Biochemist: The target is an L,D-TPase catalytic domain-containing protein from Alphaproteobacteria.

Target sequence: MGRTFPCSIGRGGIVPARAKREGDGATPDGTHRIVGMLYHPARLTPPADWALPTAPSGGWSDDSADPDYNLMVRLPHGHSHERLQRPDPLYDLILITDWNWPQAEPGRGSAIFLHTWRRPRFPTAGCVAFARADLLWIARRIKHRTRLIIRR

Starting nanobody, numbered sequentially like the target: QWQLVESGGGLVQAGGSLRLSCTASGFVVGYLVNGWYRQTAGNEREWVAAIYNSGSTKYADSVKGRFTISRDNAKNTVYLQMNSLKPEDTAVYYCAARSIFYRVIEGGFDYWGQGTPVTVSS

Co-folded model of the target and the binder:
Amino acid sequence: MGRTFPCSIGRGGIVPARAKREGDGATPDGTHRIVGMLYHPARLTPPADWALPTAPSGGWSDDSADPDYNLMVRLPHGHSHERLQRPDPLYDLILITDWNWPQAEPGRGSAIFLHTWRRPRFPTAGCVAFARADLLWIARRIKHRTRLIIRR
Amino acid sequence: QWQLVESGGGLVQAGGSLRLSCTASGFVVGYLVNGWYRQTAGNEREWVAAIYNSGSTKYADSVKGRFTISRDNAKNTVYLQMNSLKPEDTAVYYCAARSIFYRVIEGGFDYWGQGTPVTVSS
């Protein structure tokens, strides 16, 4: 790519992948793949032909006890989850990593995304956040299963 | 903007065959789980078949051995070949797609076509 972008990481910093746990606020190190791209269809045009629109009923389970842990769920949902269409712009564009996916080990972490930020440099709960324009630039140029390398 | 468009429905005699087509635009079928559903008047949509991004297929028991789902990635199109049709196969058939991020095969489809009616006469 040859470009540098400011980003935010988890408030727990970058941790070794083997040490990552649900709720620790940390971003796991290592080589990951981008396995999905989601966008809010009322707020963006799709950045790439493999992008999928989010739905108002779309959620993502972060509950280690959920059979759907670290997977997409349809709302309303009986386990803890994030809503994929939010009132803020955080999930207007989401790149999904393969962290603890598709066969999620309970407690090893969920919902490790690249997404937009509302406030520059504000730490996340483990995701990597970018300015909207920067994430769009990235999204238009990556392919399904592009590698993401997180180093300490 | 994404779209799924079904075609190939119509009227057919019992024992006959039809092939339904579902052409996608705005996303690539090869990156998704694709499925077919059907609906009779006054009932909920019933899952019929699915094809995974891997190429693996699954079928409802009521159609197993008679229906075949397939995909042509070059044409961005999913097919349902329906053989040995019975009057109880009469329904509106819907093409559906979902992300690979949903676990359950019968739920989590968020992308739907408008439907194509199939009538099987006795």

Structural biologist: All structures and binding outcomes here are computed, not measured.

Biochemist: The first step swaps Ile100 to Pro and Gly108 to Asn in the nanobody's CDR3. What happens?

Structural biologist: Ile100 rests against target Trp101, while Gly108 grazes target Arg74. The pair outperforms the start in silico and becomes the reference. Pro100 has no steady partner and Asn108 still only grazes Arg74, so the contacts don't explain the gain.

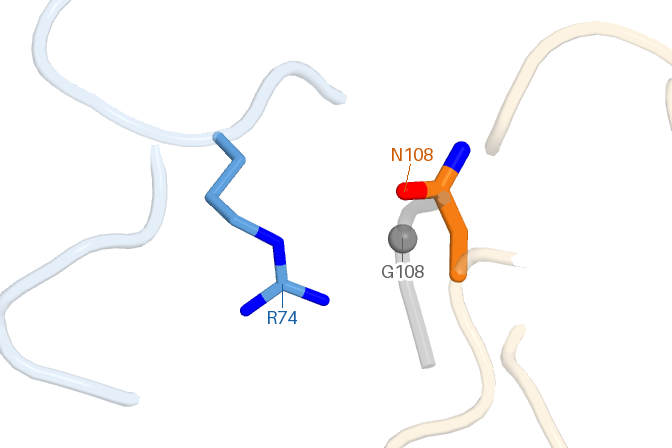
Gly108 to Asn beside target Arg74, with the old residue gray, the new one orange and the target's residues blue. Here and below, any dashes link polar atoms that lie close in one sampled model; the text goes by what most predictions agree on, which may be fewer bonds.

Biochemist: What about Tyr31 to His in CDR1, with Tyr102 to Gly in CDR3?

Structural biologist: Tyr31 lies against target Trp50 and His144, and Tyr102 against target Met72 and Val73. It's a predicted loss, so both tyrosines stay. No reliable binding arrangement emerges, perhaps because two patches lose aromatic surface at once.

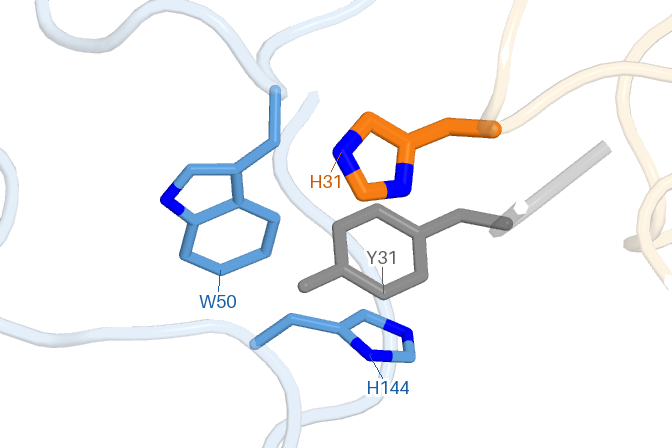
Tyr31 to His, with target Trp50 and His144.

Biochemist: And Pro100 to Val with Asp110 to Glu, both in CDR3?

Structural biologist: Pro100 lacks a stable contact, while Asp110 forms a salt bridge with target Arg74. A predicted gain makes this the new reference. Val100 brushes target Trp101, and Glu110 only skims target Ala55 and Arg74. Valine may make up for the lost bridge, but neither swap is isolated.

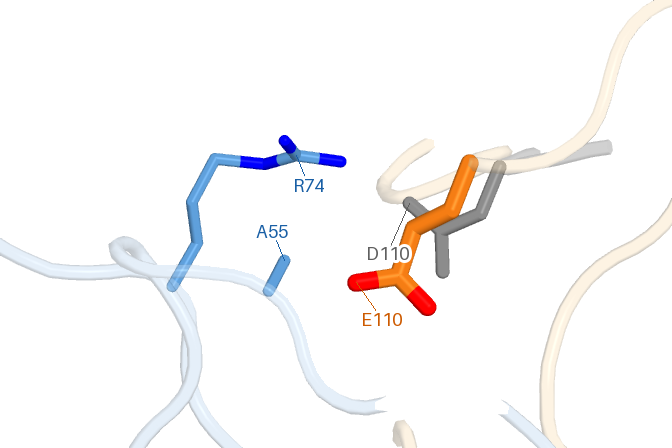
Asp110 to Glu, near target Ala55 and Arg74.

Biochemist: How does Val28 to Ala fare in CDR1?

Structural biologist: Val28 nestles against Asp49 and Trp50 in a target loop. Alanine underperforms in silico, so valine stays. Ala28 makes a backbone hydrogen bond with Asp49, but its lone methyl group is probably too small to replace valine's packing.

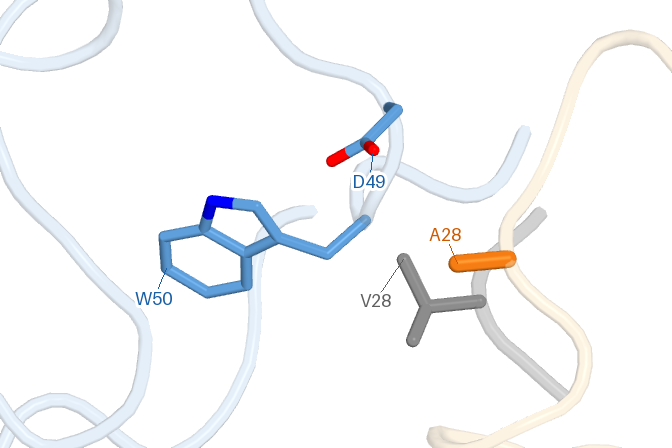
Val28 to Ala, with target Asp49 and Trp50.

Biochemist: Suppose we swap Phe27 to Tyr in CDR1 and Phe101 to Leu in CDR3?

Structural biologist: Phe27 touches target Leu52. Phe101 sits among target Val35, Gly36, Trp60, Met72, Ile96 and Trp101, with a backbone hydrogen bond to Met72. The predicted loss is large, and the reference holds. Tyr27 only grazes target Asp49 and Leu52. Leu101 keeps most partners but trades Val35 and Gly36 for target Leu38, and nanobody Val28, Ser99 and Arg103 each lose packing. A flat ring may fill that hydrophobic site better, though Tyr27 could share the blame.

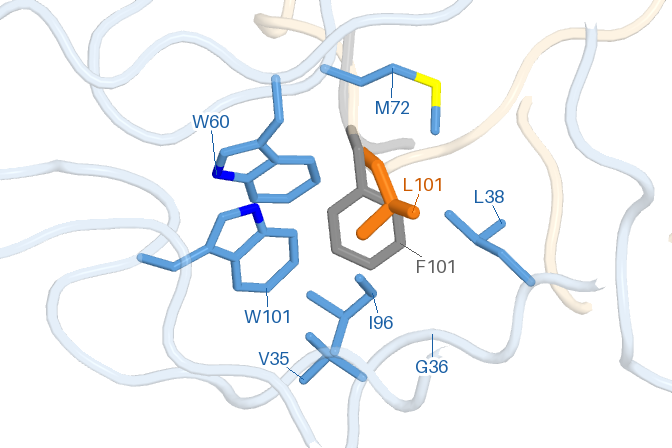
Phe101 to Leu among target Val35, Gly36, Leu38, Trp60, Met72, Ile96 and Trp101.

Biochemist: What comes of Tyr31 to Trp with Glu110 to Asp?

Structural biologist: Tyr31 meets target Trp50 and His144, and Glu110 skims target Ala55 and Arg74. This step heavily underperforms in silico and is dropped. Trp31 keeps the same partners, and Asp110 contacts Ala55 and regains the Arg74 bridge, but nanobody Val28 loses Trp50. The larger ring may crowd that patch.

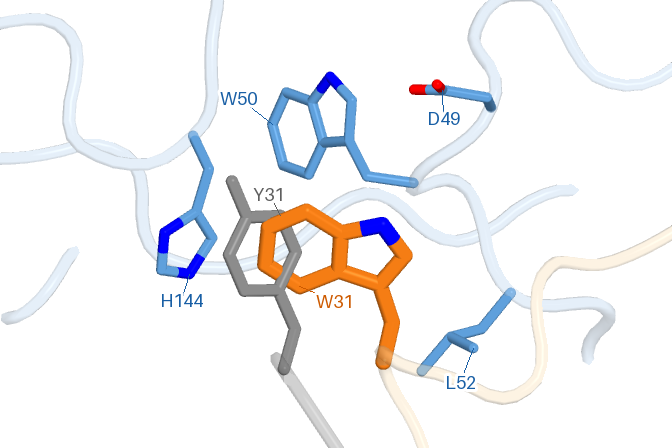
Tyr31 to Trp, with target Asp49, Trp50, Leu52 and His144.

Biochemist: And Asn108 to Thr alone?

Structural biologist: Asn108 makes only glancing contact with target Arg74. Threonine brings a large predicted loss, so asparagine remains. Thr108 actually packs more firmly against Arg74, which leaves the loss unexplained by contacts. Its branched side chain might disfavor the loop's shape.

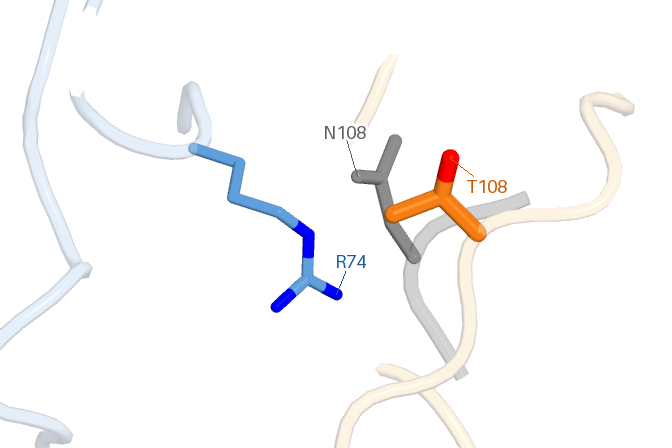
Asn108 to Thr beside target Arg74.

Biochemist: What if Val28 to Ser accompanies Asn108 to Gly?

Structural biologist: Val28 leans on target Asp49 and Trp50, and Asn108 brushes target Arg74. The variant underperforms by a wide margin in silico, and neither swap is kept. Ser28 hydrogen-bonds to the backbone of Asp49, and Gly108's backbone bonds to Arg74. As with alanine, losing valine's nonpolar packing may outweigh the added bonds.

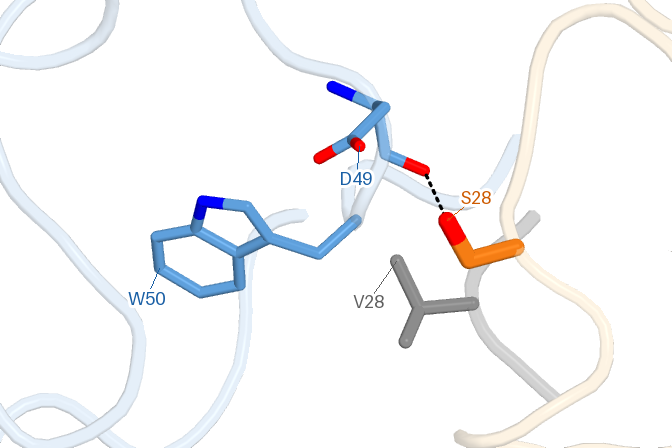
Val28 to Ser, with target Asp49 and Trp50.

Biochemist: How about Tyr102 to Leu?

Structural biologist: Tyr102 covers Met72 and Val73 on a target strand. There is a large predicted loss, so tyrosine stays. The nanobody can't be placed with confidence, as in the step containing Gly102, which suggests that hydrophobicity alone doesn't substitute for tyrosine here.

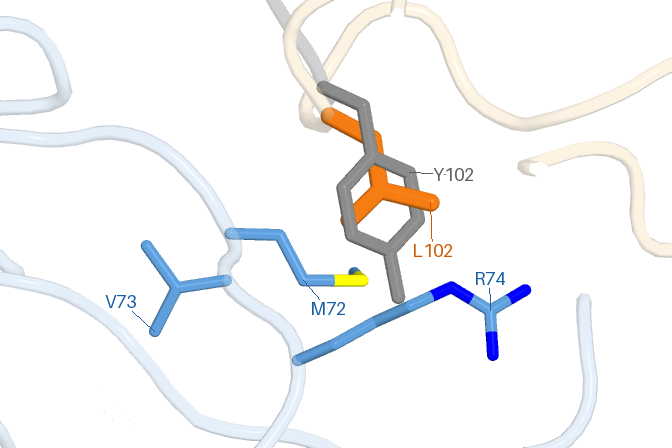
Tyr102 to Leu, with target Met72, Val73 and Arg74.

Biochemist: What do Gly26 to Asn and Val29 to Leu do in CDR1?

Structural biologist: Gly26 lightly touches target Asp49 and Ala51, and Val29 has no consistent partner. Together the swaps outperform the reference in silico and are carried forward. Asn26 just brushes Asp49, and Leu29 has no consistent partner either. The contacts offer no explanation, though an effect on loop shape is possible.

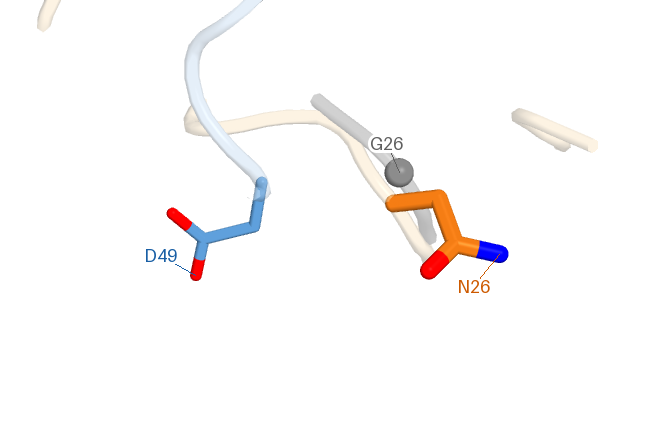
Gly26 to Asn beside target Asp49.

Biochemist: And Tyr111 to Leu in CDR3?

Structural biologist: Tyr111 lies against target Leu52 and Pro53. The swap is set aside after a large predicted loss. Leu111 makes no lasting contact, nanobody Phe27 loses Leu52 and Pro53, and nanobody Val28 loses target Trp50. Aromatic rings pack well against proline, and this one may also help seat CDR1.

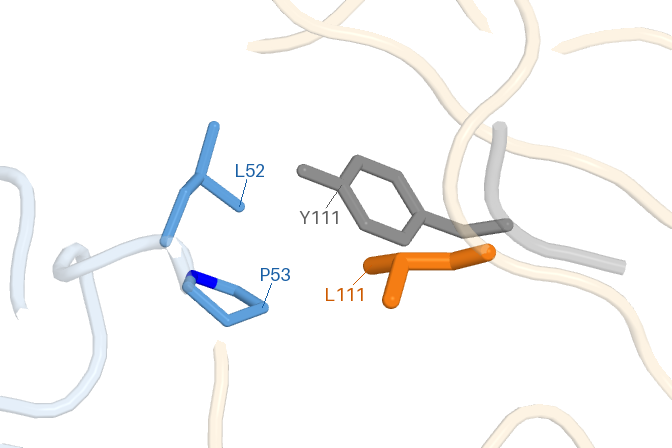
Tyr111 to Leu, with target Leu52 and Pro53.

Biochemist: What does Glu110 to Asp do by itself?

Structural biologist: Glu110 only skims target Arg74. This step yields a predicted gain and becomes the reference. Asp110 restores the salt bridge, probably because the shorter side chain positions its charge better. Nanobody Phe27 adds a backbone hydrogen bond with target Asp49, and nanobody Tyr102 and Arg103 gain packing against target Arg74 and Asp68 respectively, although Tyr111 loses target Leu52. That points to Trp31 as the likelier problem in the earlier pairing.

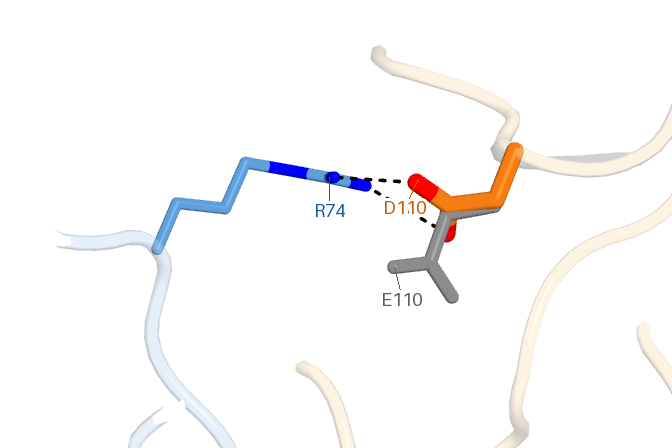
Glu110 to Asp beside target Arg74.

Biochemist: What about Val28 to Thr, with Glu106 to Arg in CDR3?

Structural biologist: Val28 contacts target Asp49 and Trp50, while Glu106 forms a salt bridge with target Arg74. In silico the pair underperforms sharply, leaving the reference unchanged. Thr28 keeps Trp50 and hydrogen-bonds to Asp49, but Arg106 finds no steady partner, and nanobody Tyr102 and Asn108 lose their holds on Arg74. Charge repulsion is plausible, though a more polar residue at 28 may also cost something.

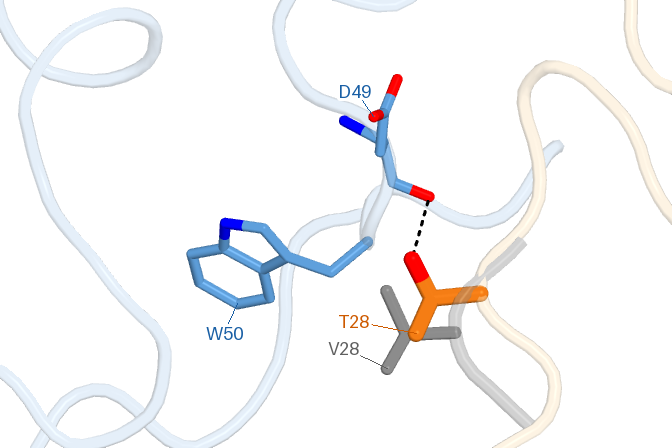
Val28 to Thr, with target Asp49 and Trp50.

Biochemist: And Tyr102 to Arg with Arg103 to Ala?

Structural biologist: Tyr102 spans target Met72, Val73 and Arg74. Arg103 lies along target Pro67 and Leu71 and pairs with target Asp68. The result is a large predicted loss, and both swaps are dropped. No dependable complex emerges. Removing a ring and a salt bridge could account for that, as could adding positive charge near Arg74.

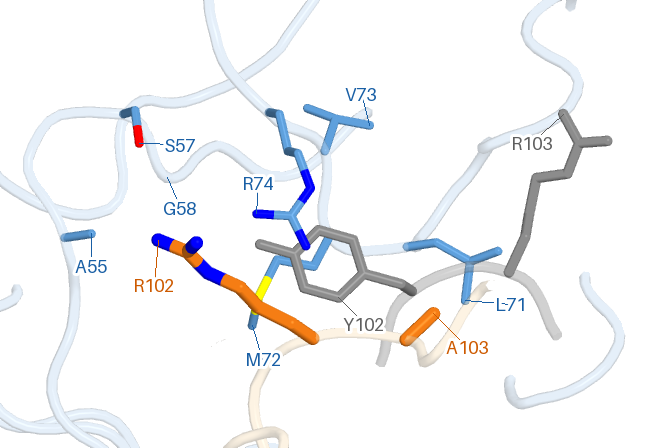
Tyr102 to Arg and Arg103 to Ala, laid onto the reference's pose near target Leu71, Met72, Val73 and Arg74.

Biochemist: How does Phe101 to Leu fare with Asp110 to Leu?

Structural biologist: Phe101 occupies the hydrophobic site around target Trp60, and Asp110 bridges to target Arg74. This variant greatly underperforms in silico and isn't kept. Its placement is uncertain, possibly because it gives up both ring packing and a charge pair, but their shares can't be separated.

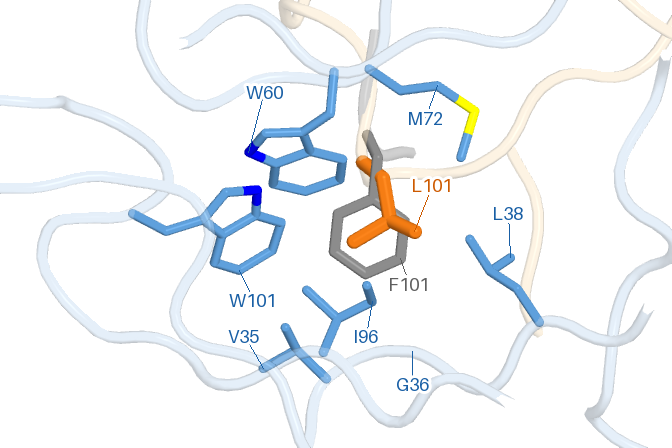
Phe101 to Leu, with target residues including Trp60, Met72, Ile96 and Trp101.

Biochemist: Which design comes out best overall?

Structural biologist: The one carrying Gly26 to Asn, Val29 to Leu, Ile100 to Val and Gly108 to Asn, with Asp110 back in place. It far outperforms the start in silico, and its interface is confidently predicted.

Its sequence: QWQLVESGGGLVQAGGSLRLSCTASNFVLGYLVNGWYRQTAGNEREWVAAIYNSGSTKYADSVKGRFTISRDNAKNTVYLQMNSLKPEDTAVYYCAARSVFYRVIEGNFDYWGQGTPVTVSS

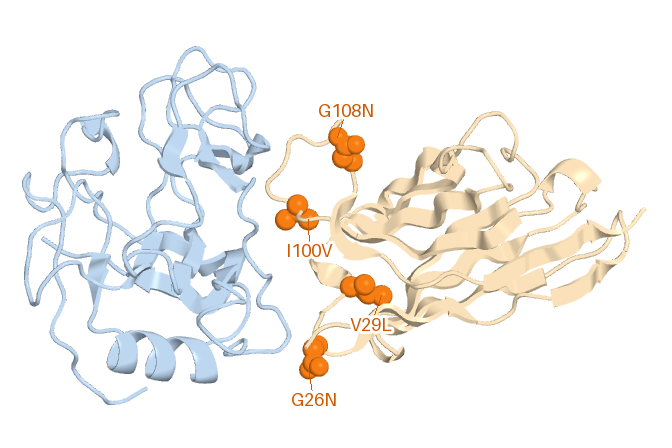
The whole final complex, with the target pale blue, the nanobody pale orange and side chains that differ from the start as orange spheres.

Biochemist: So what does this target want from a binder?

Structural biologist: The predictions favor aromatic rings in CDR3: Phe101 in the hydrophobic site around target Trp60, Tyr102 along target Met72 to Arg74, and Tyr111 on target Pro53. They also favor complementary charges, with Glu106 and the short Asp110 at target Arg74, and Arg103 at target Asp68. In CDR1, Phe27, Val28 and Tyr31 supply nonpolar packing along the target loop from Asp49 to Pro53.

Single swaps argue against leucine at binder positions 102 or 111, alanine at 28, threonine at 108 and glutamate at 110. Paired swaps suggest, less firmly, avoiding leucine at 101, tryptophan at 31 and positive charge near target Arg74.